# Designing a minibinder for an alphaproteobacterial transporter

The target is a transporter from Alphaproteobacteria.

Target sequence: MGSNRWSVAVQPGFLFNITPKWSVDLGGDVTIYGHNRHGLGGVEVEKDASYTALGWVNYNASDKTMFSAGATASWGGAETVGSIKGADVESTTVRAAWSQMLNPTTQFLMEVGHDVDAQNTFKRDTTLTLRLAKFF

Starting binder: EEVEFLDAAQVRKVLAEHPMSPVLQHTAEREEEDPNVRLVPLVGLRIRRGNAEFFFFVQLFEERDQ

Every structure and binding effect described here is computed, and none is measured.

## The binder's loop and third strand

Binder Pro19 touches the target's Met101 and Phe135, Glu53 pairs with the backbone of target Leu15, and Glu62 hydrogen-bonds to target Asn4. What happens if we change proline 19 to serine, glutamate 53 to tyrosine and glutamate 62 to glutamine?

Result: Predicted affinity rises, and all three replacements carry forward. Ser19 gives up target Met101 but keeps Phe135 and a backbone hydrogen bond to Gln107, while Gln62 loses its bond. Tyr53 now rests against target Leu15, and covering that nonpolar side chain may explain the gain.

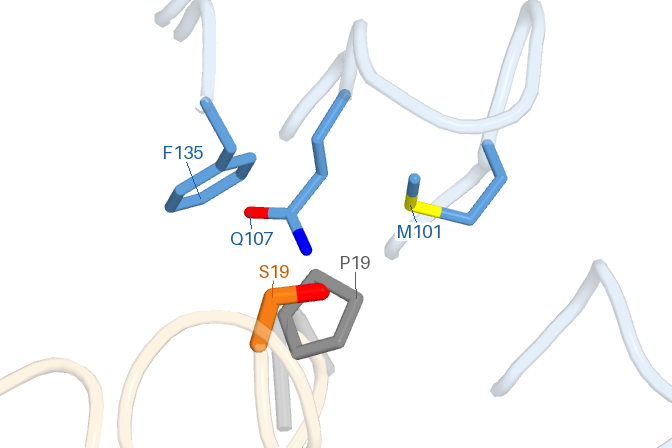
Proline 19 (gray) to serine (orange), with target Met101, Gln107 and Phe135 in blue. Here and below, any dashes link polar atoms that lie close in one sampled model; the text counts only contacts that most of the models share.

Binder Val23 lies against the target's Asp25, Leu26 and Gly27, whereas Val58 only grazes the target and Gln66 is free. How does a design with valine 23 to alanine, valine 58 to leucine and glutamine 66 to leucine compare with the best design so far?

Result: It is predicted to bind worse. Ala23 retains only target Asp25, so a lone methyl group is probably too small here.

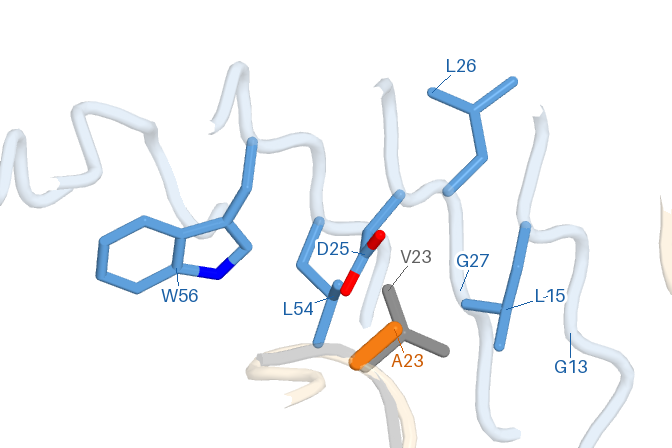
Valine 23 to alanine, near target Asp25, Leu26 and Gly27.

Binder Ala16 touches target Phe135, and the rings of Tyr53 and Phe55 share target Leu15. What about alanine 16 to leucine, tyrosine 53 to phenylalanine and phenylalanine 55 to histidine?

Result: Predicted affinity falls sharply. No reliable arrangement of the complex emerges, though polar histidine is plausibly a poor partner for leucine.

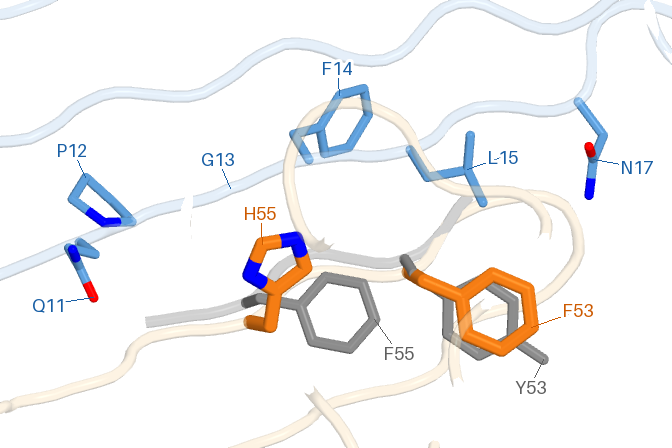
Phenylalanine 55 to histidine and tyrosine 53 to phenylalanine, near target Gly13, Phe14 and Leu15.

Binder Phe55 also covers target Gly13, Gln59 hydrogen-bonds to target Gln11, and Asp65 touches target Gly2 and Ser3. What follows from phenylalanine 55 to tyrosine, glutamine 59 to tryptophan and aspartate 65 to glutamine?

Result: The design is predicted to bind far more weakly. Trp59 still bonds to target Gln11, but Tyr55 leaves target Gly13 and binder Val23 loses its backbone bond to target Asp25. The bulkier side chains may shift the binder.

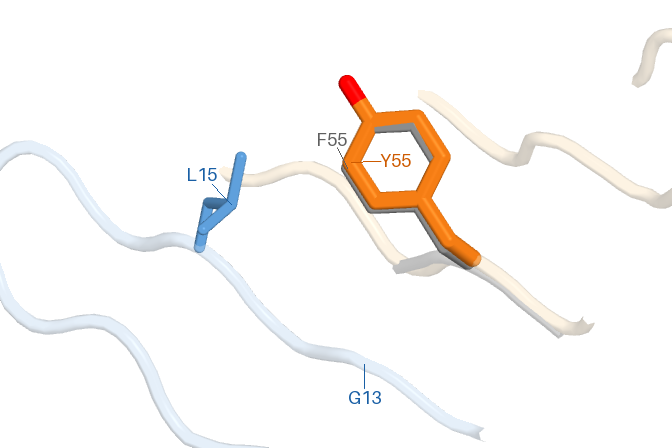
Phenylalanine 55 to tyrosine, beside target Gly13 and Leu15.

## The binder's second helix and its surroundings

Binder His26 hydrogen-bonds to the target's Asp29 and touches its Leu54. Binder Leu60 meets target Val8, and Asp65 the target's N-terminus. What do histidine 26 to aspartate, leucine 60 to isoleucine and aspartate 65 to asparagine do?

Result: They are predicted to diminish binding. Asp26 trades both of histidine's partners for a salt bridge to target Arg95, perhaps because target Asp29 repels another acid. Ile60 switches to target Trp6.

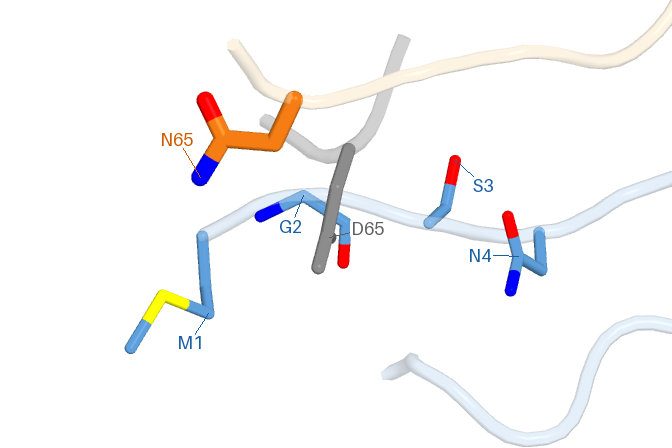
Aspartate 65 to asparagine, near target Met1 through Asn4.

Binder His26 and Arg30 both engage target Asp29, the latter through a salt bridge, while Asn51 sits against target Phe16 and Asn17. How does the complex respond to histidine 26 to serine, arginine 30 to glutamine and asparagine 51 to serine?

Result: Predicted affinity falls steeply, and the binder's placement becomes uncertain. Removing two partners of target Asp29 at once is a plausible cause.

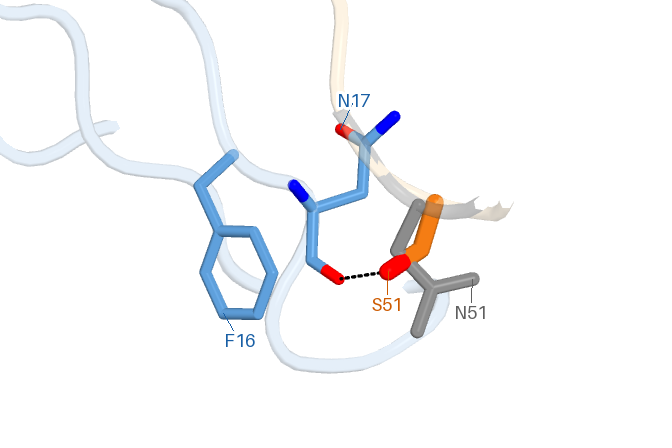
Asparagine 51 to serine, beside target Phe16 and Asn17.

Binder Ala16 meets target Phe135, Gln25 hydrogen-bonds to target Gln107, and Phe56 covers target Val10 and Pro12. What would you expect from alanine 16 to histidine, glutamine 25 to phenylalanine and phenylalanine 56 to tyrosine?

Result: Together they are predicted to destabilize the complex greatly. Phe25 finds target Leu109 and Arg131, but binder Val23 and His26 lose their hydrogen bonds, and Tyr56 leaves target Val10. The new ring may pull the helix out of position.

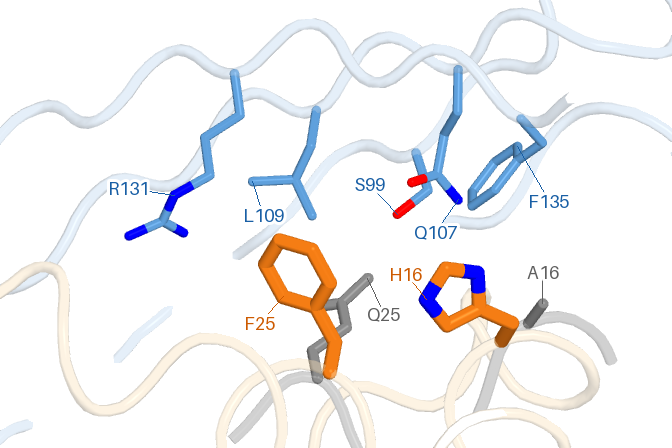
Glutamine 25 to phenylalanine and alanine 16 to histidine, with target Gln107, Leu109, Arg131 and Phe135.

With binder Gln25 on target Gln107, Tyr53 on target Leu15 and Asp65 at the target's N-terminus, what comes of glutamine 25 to asparagine, tyrosine 53 to leucine and aspartate 65 to leucine?

Result: This design is predicted to bind much worse. Leu53 still covers target Leu15, but Leu65 makes little contact and Asn25 has no lasting partner, its amide probably falling short.

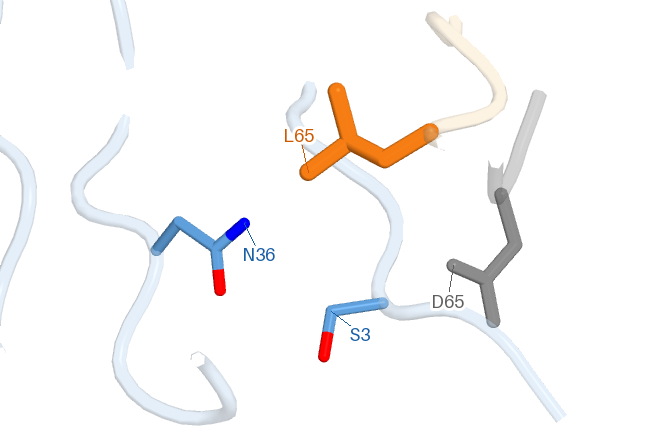
Aspartate 65 to leucine near target Ser3 and Asn36, with the old binder overlaid on the new pose.

## Along the paired strands

Binder Gln59 hydrogen-bonds to target Gln11, Glu63 pairs with target Arg5, and Gln66 is free. What is the effect of glutamine 59 to methionine, glutamate 63 to aspartate and glutamine 66 to tyrosine?

Result: Predicted affinity falls. Met59 loses the side-chain bond, and Asp63 loses its backbone pairing despite keeping the charge. The strand's end may be fraying.

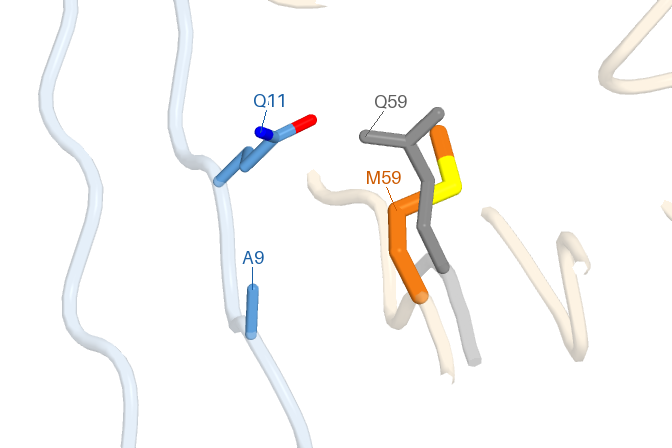
Glutamine 59 to methionine, beside target Ala9 and Gln11.

Binder Pro41 has no steady target contact, Ala52 rests on target Phe14 and Phe16, and Arg64 brushes target Ser3 and Asn4. What if we change proline 41 to glycine, alanine 52 to glycine and arginine 64 to glutamine?

Result: The design is predicted to bind more tightly and becomes the best design so far. Gly52 and Gln64 touch the target less than their predecessors, so the contacts do not explain the gain.

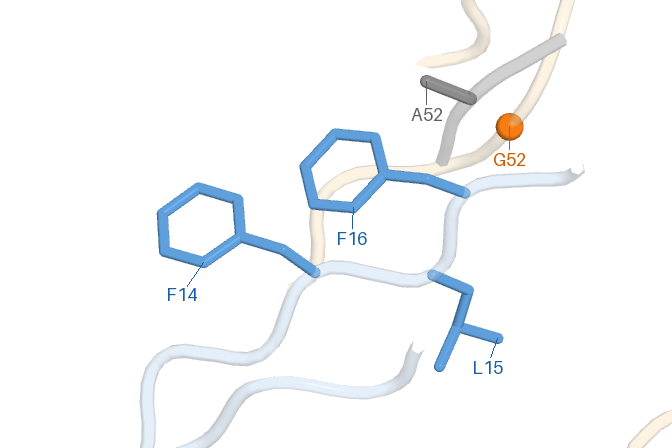
Alanine 52 to glycine, near target Phe14, Leu15 and Phe16.

Binder Phe55, Gln59 and Phe61 pair with the backbones of target Gly13, Ala9 and Ser7. How do phenylalanine 55 to leucine, glutamine 59 to aspartate and phenylalanine 61 to methionine fare?

Result: They are predicted to destabilize the complex. The pairing survives, but Asp59 lacks glutamine's bond to target Gln11, and binder Arg30 releases target Asp29 and Thr31. Perhaps the new acid draws that arginine away.

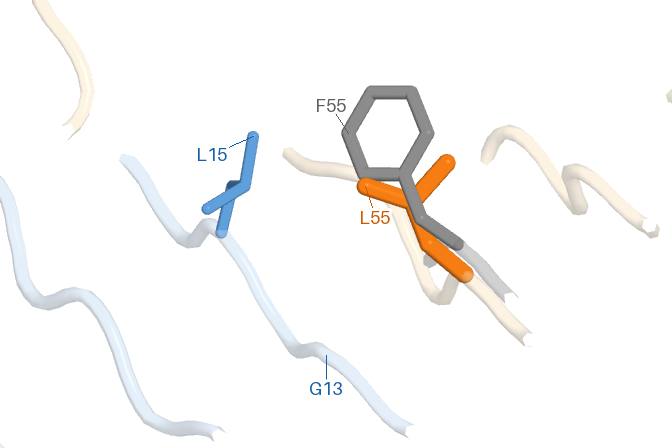
Phenylalanine 55 to leucine, beside target Gly13 and Leu15.

Binder Ser21 and Thr27 hydrogen-bond to target Asp25 and Gln11 respectively, and Tyr53 pairs with target Leu15. Where do serine 21 to proline, threonine 27 to alanine and tyrosine 53 to glutamate lead?

Result: The design is predicted to bind far worse. Glu53 stays paired, but Pro21 and Ala27 disengage, and binder Met20 loses target Met66 and Ser99. Proline cannot donate serine's hydrogen bond and may also distort the loop.

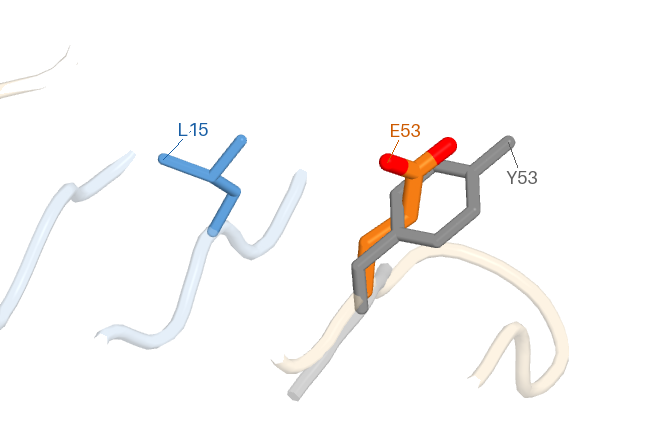
Tyrosine 53 to glutamate, beside target Leu15.

Binder Pro22 lies on target Trp56, Glu63 forms a salt bridge with target Arg5, and Asp65 touches target Gly2. What about proline 22 to valine, glutamate 63 to isoleucine and aspartate 65 to serine?

Result: These are predicted to diminish binding severely, leaving no trustworthy model of the complex. Losing proline's rigidity or glutamate's charge could be responsible.

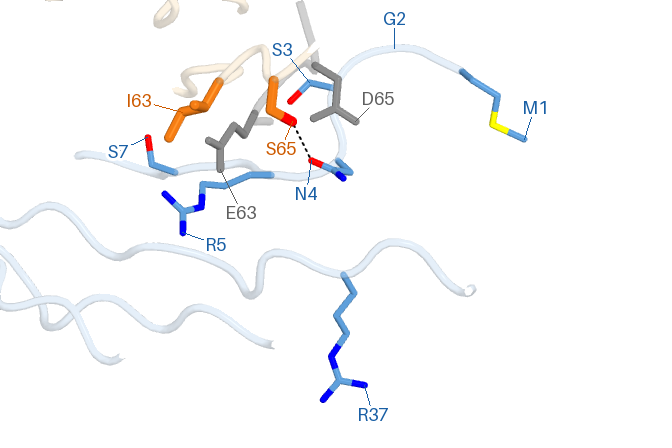
Glutamate 63 to isoleucine and aspartate 65 to serine, near target Gly2, Arg5 and Arg37.

## The ends of the strand and helix

Binder Glu31 has no steady partner, Gly52 grazes target Leu15 and Phe16, and Phe54 touches target Phe14. What happens with glutamate 31 to methionine, glycine 52 to arginine and phenylalanine 54 to leucine?

Result: The replacements are predicted to boost binding, and all are kept. Arg52 lies against target Phe14 and Phe16, while binder Tyr53 and Phe55 regain packing on target Leu15 and Gly13. Met31 stays free and Leu54 makes little contact, so arginine's long side chain, well suited to aromatic faces, is the likeliest contributor.

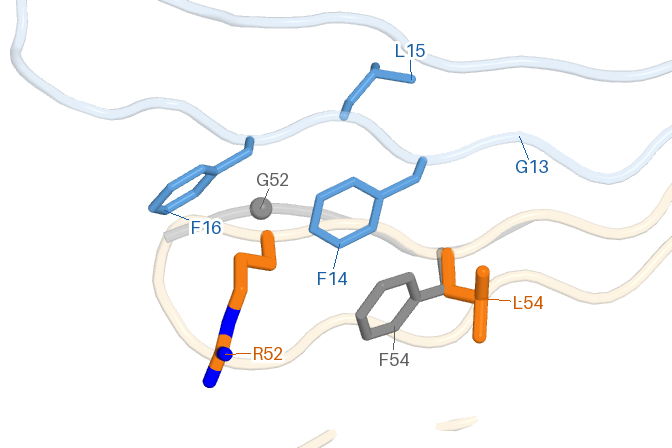
Glycine 52 to arginine and phenylalanine 54 to leucine, with target Gly13 through Phe16.

Binder Glu29 forms a salt bridge with target Arg131, Leu60 brushes target Ser7 and Val8, and Asp65 makes a backbone bond to target Asn4. What do glutamate 29 to lysine, leucine 60 to valine and aspartate 65 to asparagine bring?

Result: Predicted affinity is about unchanged, and the replacements are not kept. The salt bridge and backbone bond disappear, but Lys29 still touches target Arg131 and Val60 settles on target Val8. The lost bonds may be dispensable, or offset by packing.

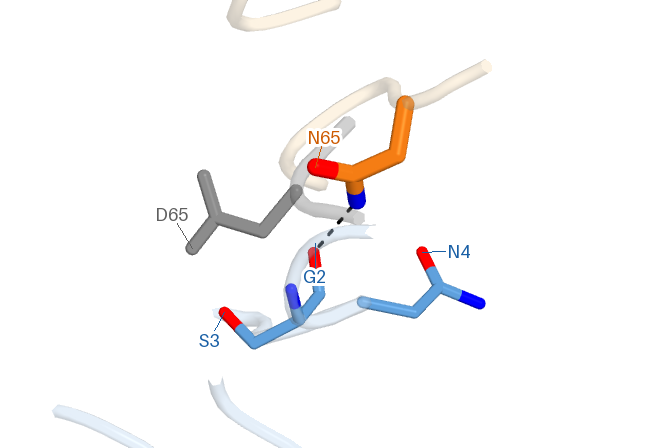
Aspartate 65 to asparagine near target Gly2, Ser3 and Asn4, with the old binder overlaid on the new pose.

Binder Val58 and Gln62 only skim the target, while Gln59 hydrogen-bonds to its Gln11. How about valine 58 to tryptophan, glutamine 59 to aspartate and glutamine 62 to leucine?

Result: The design is predicted to bind about equally well, so the best design so far stands. Trp58 gains target Val10 and Leu62 gains target Asn4, possibly balancing the hydrogen bonds that binder positions 27 and 59 lose with target Gln11. Here binder Arg30 keeps its salt bridge, so Asp59 does not always break it.

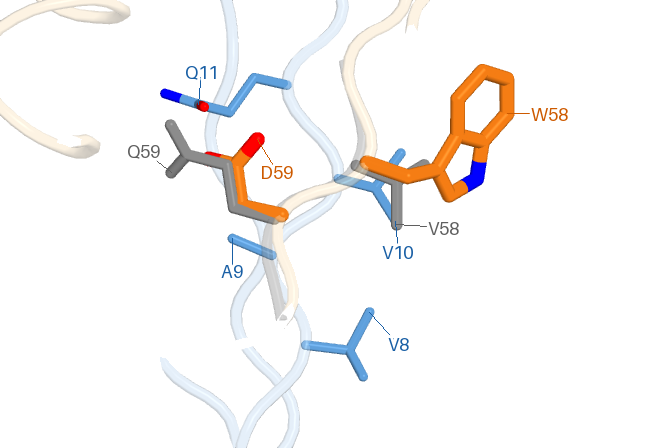
Glutamine 59 to aspartate and valine 58 to tryptophan, with target Val8 through Gln11.

Binder Pro22 nestles among target Trp56, Asn58 and Met66, Phe55 covers target Gly13 and Leu15, and Phe57 pairs with target Gln11. What follows from proline 22 to methionine, phenylalanine 55 to isoleucine and phenylalanine 57 to aspartate?

Result: Predicted affinity falls a long way. The strand stays paired and Met22 reaches target Ser68, but binder His18, Ser19 and Ser21 each lose a contact. Proline probably helps hold that loop in shape.

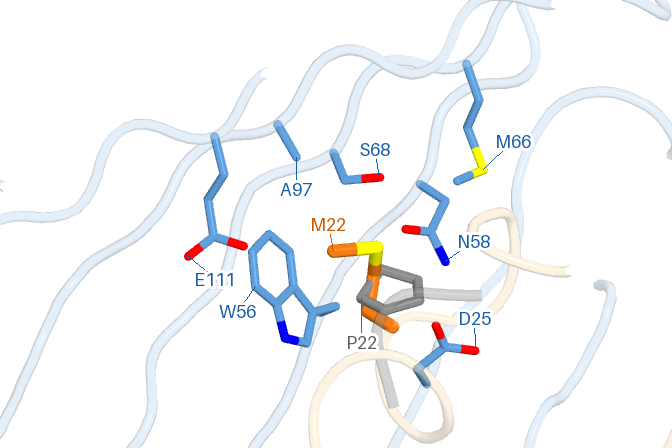
Proline 22 to methionine, with target Asp25, Trp56, Asn58, Met66 and Ser68.

Binder Ser19 hydrogen-bonds to target Gln107, Met20 lies against target Thr65, Met66 and Ser99, and Arg52 covers target Phe14 and Phe16. What comes of serine 19 to proline, methionine 20 to glutamine and arginine 52 to glycine?

Result: The design is predicted to bind much more weakly. Pro19 loses the hydrogen bonds, Gln20 sits on target Met66 and Ser68, and Gly52 largely vacates the aromatic patch. Since Pro19 and Gly52 each appear in earlier best designs, polar Gln20 is a suspect, though it is not tested alone.

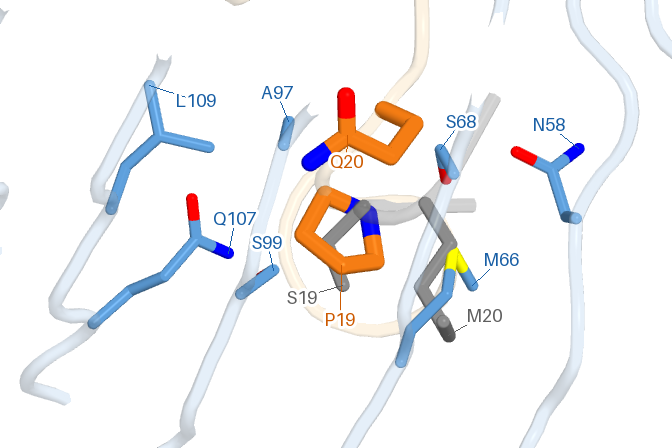
Methionine 20 to glutamine and serine 19 to proline near target Met66, Ser68, Ser99 and Gln107, with the old binder overlaid on the new pose.

## The whole interface

The best design overall, predicted to bind far better than the start, carries the new residues Ser19, Met31, Gly41, Arg52, Tyr53, Leu54, Gln62 and Gln64.

Final binder: EEVEFLDAAQVRKVLAEHSMSPVLQHTAERMEEDPNVRLVGLVGLRIRRGNRYLFFFVQLFQEQDQ

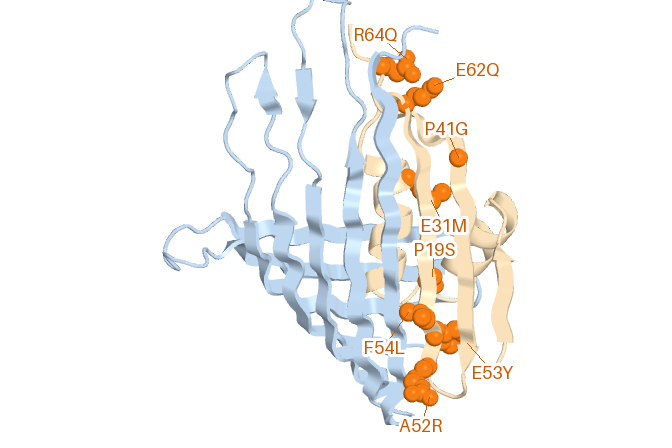
The final complex, with the target pale blue, the binder pale orange and side chains that differ from the start as orange spheres.

What does this target want from a binder? Because replacements always come in groups, each preference is an inference.

The predictions favor a binder strand paired with the target's backbone from Arg5 to Asn17. Along it, they favor a long side chain such as Arg52 over target Phe14 and Phe16, aromatic Tyr53 and Phe55 around target Leu15, and acidic Glu63 opposite target Arg5.

In the binder's loop and helix, they favor small hydrogen-bonding Ser19 and Ser21, nonpolar Met20 and Val23, and rigid Pro22 against target Trp56. They also favor keeping Gln25, with His26 and positively charged Arg30 facing target Asp29.

Binder positions 29, 58, 60 and 62 appear more tolerant. The changes to avoid, on these predictions, are polar groups at 20 or 55, shorter side chains at 23 or 63, an acid at 26, and the loss of proline at 22.